# Fitting a minibinder to a Natronosalvus glycosyltransferase

How do you cover a greasy surface without stranding the charges scattered across it? That is the problem at this mostly helical site on a glycosyltransferase family 4 protein from Natronosalvus, where aromatic and aliphatic side chains sit among glutamates and arginines. Every structure and binding outcome here is computed, and none has been checked by experiment.

The target sequence, possibly one domain of the protein: MGYVGGLQPYKGLADLATALESADADCDLIVAGDGPERTHLEQIFGETATFLGSVPYEQIPSLYHEFDAFVLPSHTEGLPRVILEAQATATPVVATRVGGVPEIVQDGETGLLCDSHRPDQLTTAIDRLATNERDRERLGENGRTAVEEGFSWDELYDRYERALRQVIGWSDER

Our first lead, a 66-residue minibinder with three helices: MSEEEIEEIVERLKEQFGGDEFSEVREKLRRFLKNPVITEEDLKEILEGLREAVEKMSRLFDRFLQ

Predicted starting complex, target first:
């Protein structure tokens, strides 16, 4: 199981630690990234997780291929590129239903969605993927197809442009 | 805008515009938020930088599809 991203509190890795303690499956976590919570998270996860620190972007695709599942337990997101990256490598996704995540993950079809701040739902999703290889393969393949067929860089630009205009207070209605 | 408001906005942008490809966009935005006068030319400059960042992302993303 893997995580790629920063180690800020809003990324919800503490909830994932709680979820793994309750899981029936014996899952090891690989964490690629760094941030203010690293030392705390290392203590919470102990031997369950391996913290790689910041990994060069060129090596990130190989990491996704090593994961049986990608997990993003965030409390808030915009449109998280790390989910698109996992989908592009046919890696099954478990993510929280926050921000733009439901726009790119279809629950039960291209990944599994959990509510934010619900470690019990993370546990259920983790155990489901740990015990069902066909489910992992199906969700991963569906996710890759969705990215290959449905993803638009122009639409991504438009989304970023709208967010930027809102931040600076510049809209077409100005 | 206060420095605290600017830093909060920039931090939220890292949630959406994270990564090195957006570093110039974030720096330009920080400058514009401190400037009391923002022009359409300033906006165009930021949007051009945003377009370039997205194009760079597109090229890097191909590595995940291989």

Each variant is built on the current lead and compared with it.

## 1. Does histidine suit the second helix?

L29H is predicted to impair binding. The binder's Leu29 rests against target Leu164, whereas the histidine variant cannot be placed reliably on the target. A polar ring probably fits this oily spot poorly.

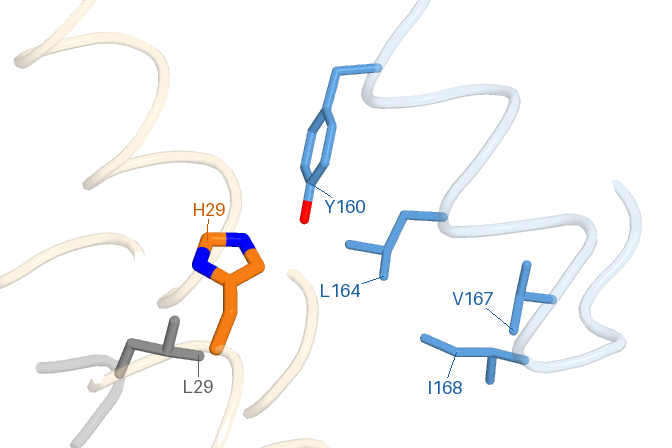
L29H near target Leu164 and Ile168, with the old side chain gray, the new one orange and target residues blue. In every panel, a dashed line is a polar contact in that particular model; the text counts only contacts that most of the models share.

## 2. What happens when rings and charges move?

E15F, Q16E and L47K together leave predicted binding about the same, so the lead stays. In the binder's first helix, position 15 trades target Tyr10 for Thr76 and Glu77, and position 16 shifts from target Gly78 to Ala163. The new Lys47 forms a salt bridge with target Glu161 but sits near target Arg165, so attraction and repulsion may offset each other.

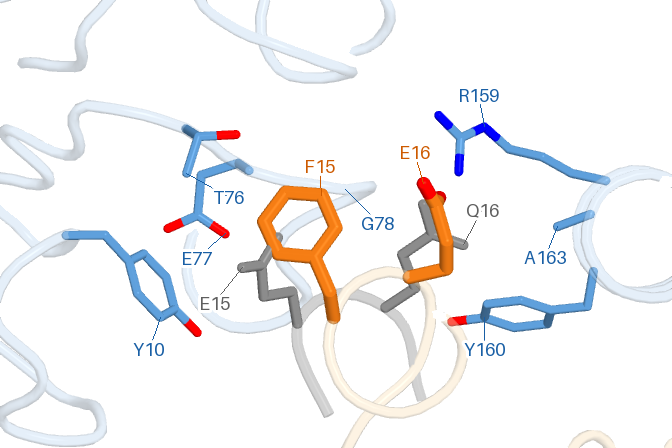
E15F and Q16E with target Tyr10, Thr76, Glu77, Gly78 and Ala163.

## 3. How do smaller side chains fare on the third helix?

The combination of E40V, L47A and L60V is predicted to impair binding. The original residues touch target Trp170, Glu161 and Tyr57, respectively. Shortening all three may remove too much surface, but the variant's placement is too uncertain to single out a cause.

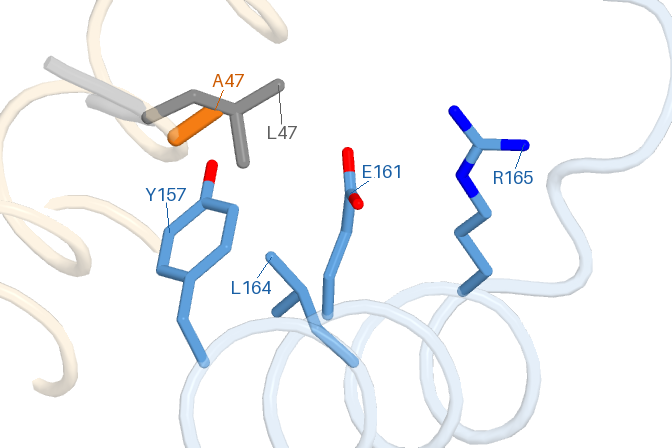
L47A with target Tyr157, Glu161, Leu164 and Arg165.

## 4. What about mutations spread across the fold?

F22L, L33W and E40Q are collectively predicted to impair binding. In the lead, loop residue Phe22 meets target Tyr160, Leu33 grazes target Ile168, and Glu40 lies against target Trp170. No trustworthy arrangement emerges for the variant, leaving the reason open.

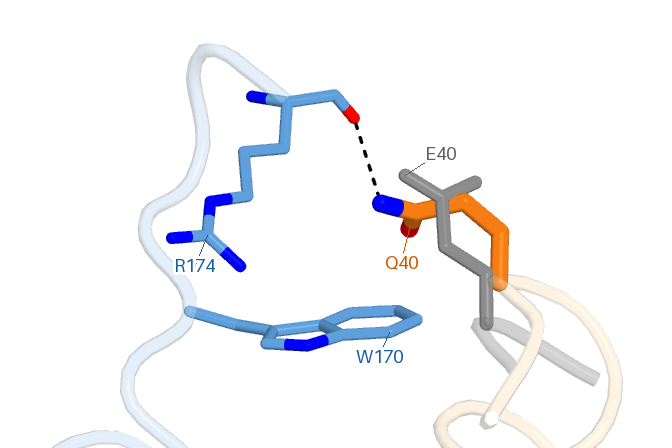
E40Q with target Trp170 and Arg174.

## 5. Does the length of an acid matter?

E40D makes little difference to predicted binding and is not kept. The shorter aspartate only skims target Trp170, and binder Gln16 loses target Gly78. Neither contact seems essential here.

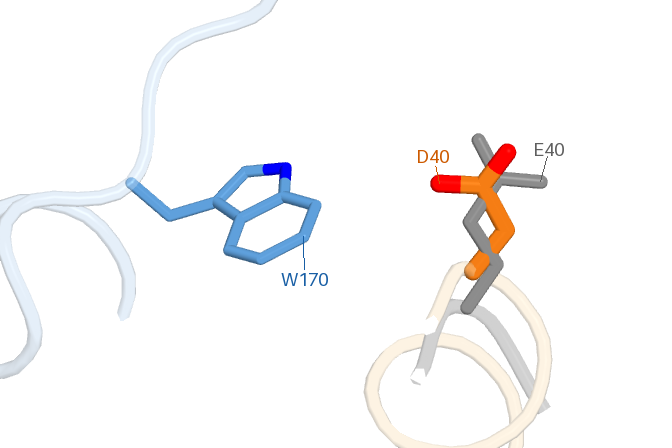
E40D beside target Trp170.

## 6. What does a ring do opposite a tyrosine?

With L60F, predicted binding is essentially unchanged, and the lead stands. Phenylalanine meets target Tyr57 just as leucine does, while binder Phe64 loses that tyrosine. The larger ring may simply redistribute the packing.

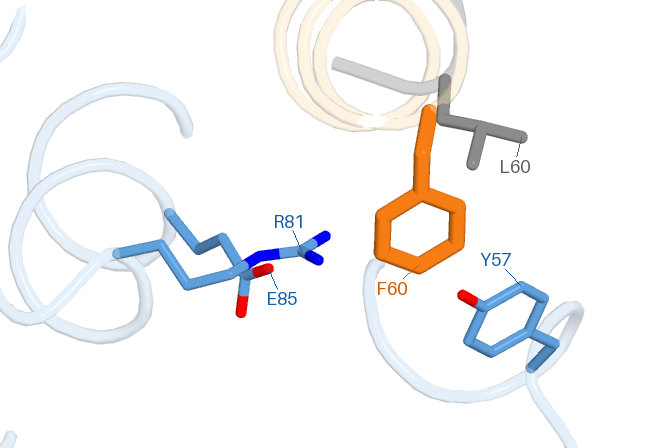
L60F with target Tyr57, Arg81 and Glu85.

## 7. How much bulk does position 17 need?

F17V is predicted to improve binding and becomes the current lead. Valine keeps target Tyr160 but gives up Ala163. Binder Gln16 moves from target Gly78 to Ala163, and binder Leu13 gains target Leu164. A compact hydrophobe plausibly lets the first helix settle closer.

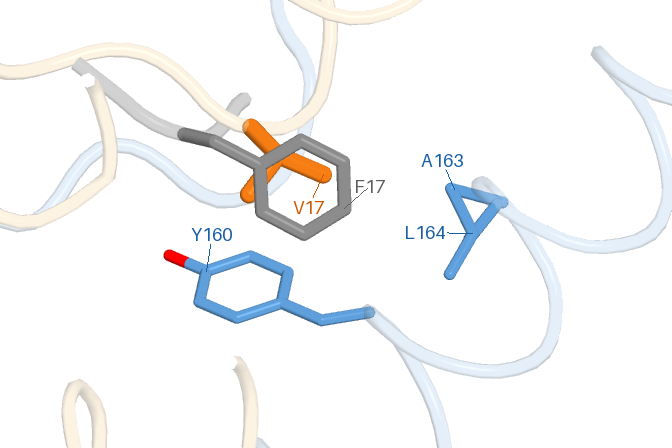
F17V with target Tyr160, Ala163 and Leu164.

## 8. How does a charge fare at position 60?

L60R is predicted to improve binding, and we carry it forward. Arginine keeps the packing against target Tyr57 and adds a backbone hydrogen bond to it, while binder Met57 gains target Leu156. Its long stem may substitute for leucine, with the gains outweighing the like charge of nearby target Arg81.

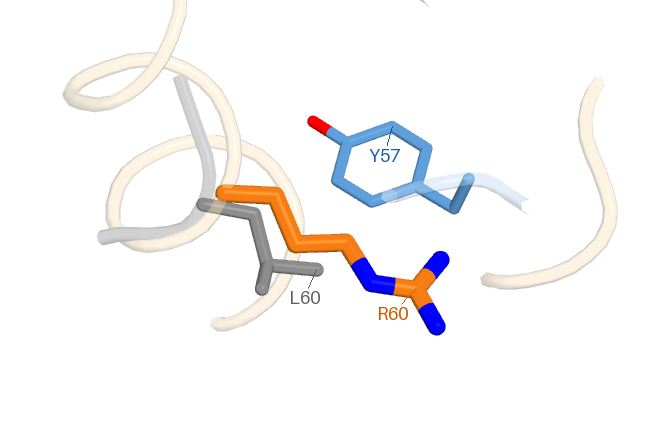
L60R beside target Tyr57.

## 9. Does position 29 need a side chain?

L29G is predicted to impair binding severely. The current lead's Leu29 touches target Ile168, while glycine makes no lasting contact. Binder Val54 gains target Trp153, but binder Met57 loses target Leu156. Glycine also tends to destabilize helices, so the fold itself may suffer.

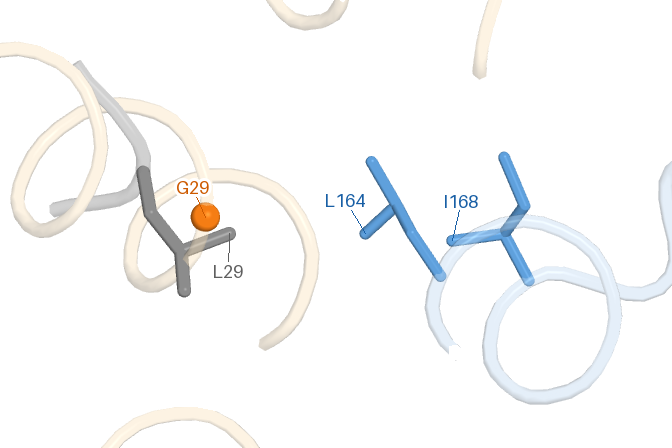
L29G with target Leu164 and Ile168.

## 10. What if three charged residues change?

Together, E5D, R51M and R60W are predicted to impair binding heavily. The binder's Glu5 has no stable target partner, but Arg51 lies along target Tyr157 and Arg60 engages target Tyr57. Replacing the arginines seems the likelier cause, though the modelled complex is too uncertain to tell.

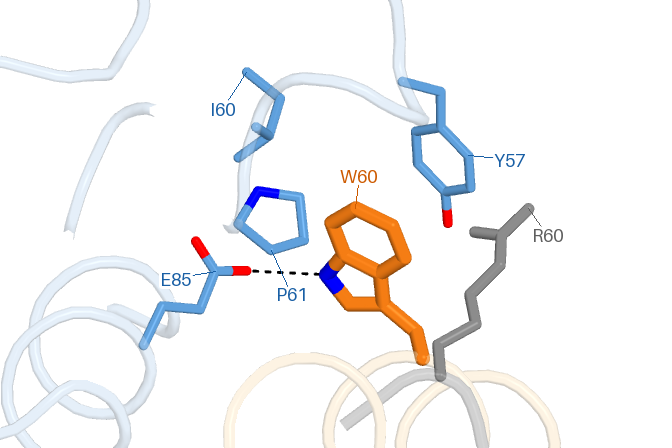
R60W with target Tyr57, Ile60, Pro61 and Glu85.

## 11. Can methionine stand in for phenylalanine?

F64M is predicted to impair binding. Near the third helix's end, Phe64 nestles among target Tyr57, Ile60, Pro61, Tyr64, Glu85 and Thr89. Methionine retains only Pro61 and Glu85, and binder Ser58 loses its hydrogen bond to target Trp153. The pocket appears to need a broad, rigid ring.

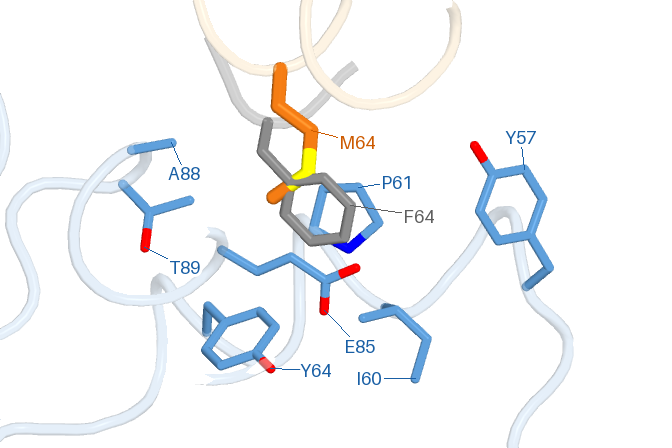
F64M with target Tyr57, Ile60, Pro61, Tyr64, Glu85 and Thr89.

## 12. What do rings at positions 15 and 43 do?

E15F, L43Y and I46L are jointly predicted to improve binding, giving a new lead. Phe15 gives up a backbone hydrogen bond with target Gly78 but keeps Tyr10 and adds Thr76 and Glu77. Leu43 only brushes the target, whereas Tyr43 spreads across target Leu164, Arg165, Ile168 and Trp170. Position 46 stays against target Leu164. The wider coverage probably helps, though no mutation can be credited alone.

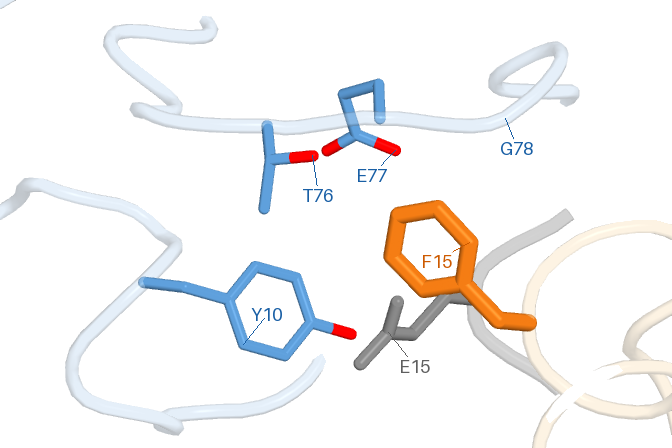
E15F with target Tyr10, Thr76, Glu77 and Gly78.

## 13. Does one methyl group matter in a loop?

I38V is predicted to impair binding. The binder's Ile38 contacts target Ile168 and Trp170, but valine scarcely reaches the tryptophan. Binder Glu40 also loses Trp170, and binder Tyr43 and Leu46 lose target Leu164. Despite new contacts elsewhere, this suggests that isoleucine helps seat its neighbors.

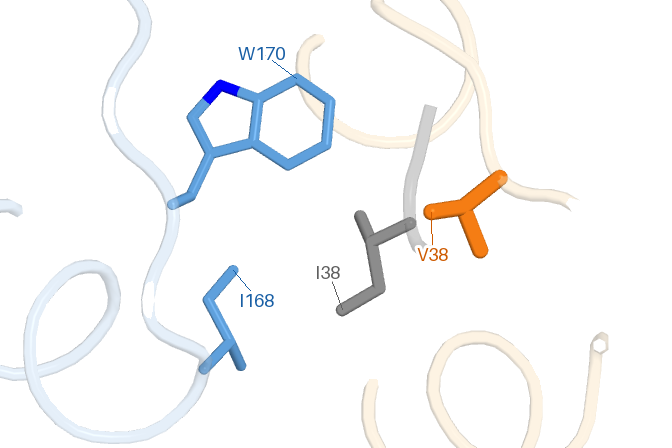
I38V with target Ile168 and Trp170.

## 14. What comes of rearranging the positive charges?

The set R26Y, E40R and L47K is predicted to improve binding and joins the lead. Arg40 stays against target Trp170 and adds a hydrogen bond to the backbone of target Asp172. Lys47 forms a salt bridge with target Glu161, which binder Tyr43 now hydrogen-bonds to as well. Position 26 has no persistent target contact either way. The polar links are a plausible explanation, but their effects cannot be separated.

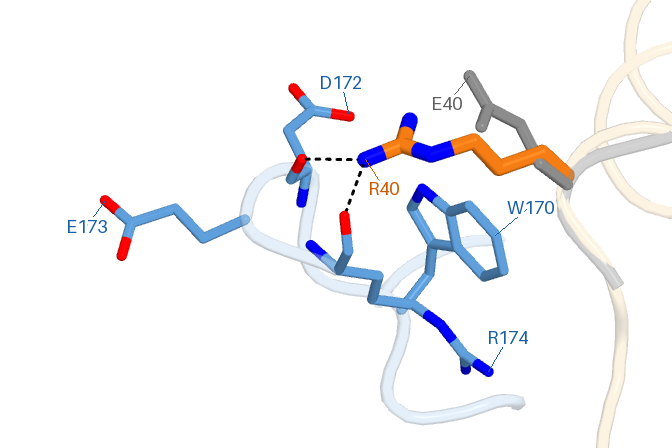
E40R with target Trp170, Asp172, Glu173 and Arg174.

## 15. How interchangeable are positions 15, 38 and 40?

F15N, I38L and R40M, taken together, are predicted to impair binding. Asn15 only grazes target Tyr10 and Gly78, giving up phenylalanine's broader contact. Leu38 and Met40 keep their packing but lose hydrogen bonds involving target Arg174 and Asp172, respectively. Any of these losses could contribute.

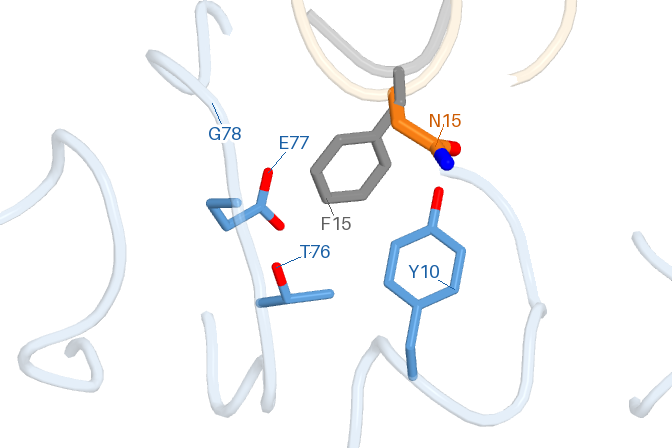
F15N with target Tyr10, Thr76, Glu77 and Gly78.

## 16. What does a hydroxyl do at position 9?

I9T has no appreciable effect on predicted binding, so isoleucine stays. Both residues touch target Val167. Threonine is similarly branched and apparently offers enough nonpolar surface.

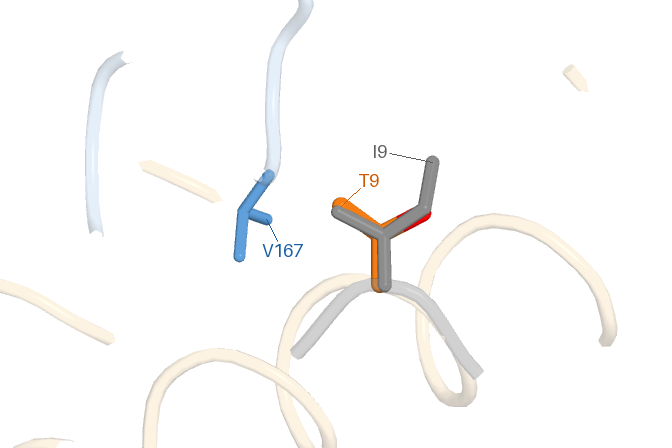
I9T beside target Val167.

## 17. What about hydroxyls at positions 17 and 61?

V17S, K47R and F61Y in combination are predicted to impair binding sharply. Ser17 loses target Tyr160, and binder Phe15 slips off target Thr76 and Glu77. Arg47 preserves the salt bridge to target Glu161. Tyr61 keeps phenylalanine's neighbors and adds a hydrogen bond to the backbone of target Leu84. Lost first-helix packing may be responsible, though a cost from tyrosine's hydroxyl cannot be excluded.

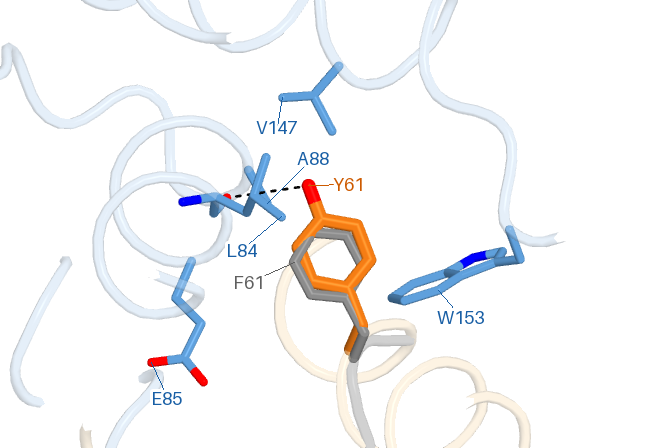
F61Y with target Leu84, Glu85, Ala88, Val147 and Trp153.

## What this target wants

The best design is variant 14, predicted to bind far better than the starting one, with a confidently modelled interface. It carries E15F, F17V, R26Y, E40R, L43Y, I46L, L47K and L60R.

Its sequence: MSEEEIEEIVERLKFQVGGDEFSEVYEKLRRFLKNPVITREDYKELKEGLREAVEKMSRRFDRFLQ

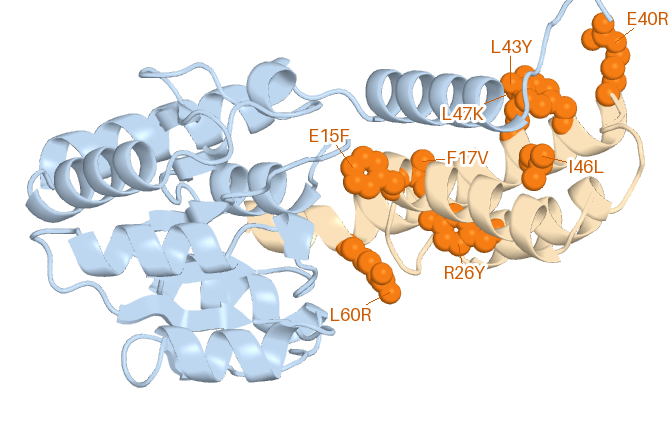
The final complex, with the target pale blue, the binder pale orange and side chains that differ from the start as orange spheres.

The binder's third helix carries most of the interface. The predictions favor phenylalanine at 64, alongside Phe61 in the neighboring pocket. The binder's Leu50, Val54 and Met57, never varied here, cover the aromatic stretch of target Trp153, Tyr157 and Tyr160.

Elsewhere on the binder, they favor a compact hydrophobe at 17, leucine at 29, isoleucine at 38 and arginine at 60. With less certainty, because these arrive in groups, they favor rings at 15 and 43 and long basic side chains at 40 and 47, reaching the target's Asp172 backbone and Glu161.

They argue against histidine or glycine at 29, valine at 38 and methionine at 64, and against trusting an extra hydrogen bond to make up for lost packing.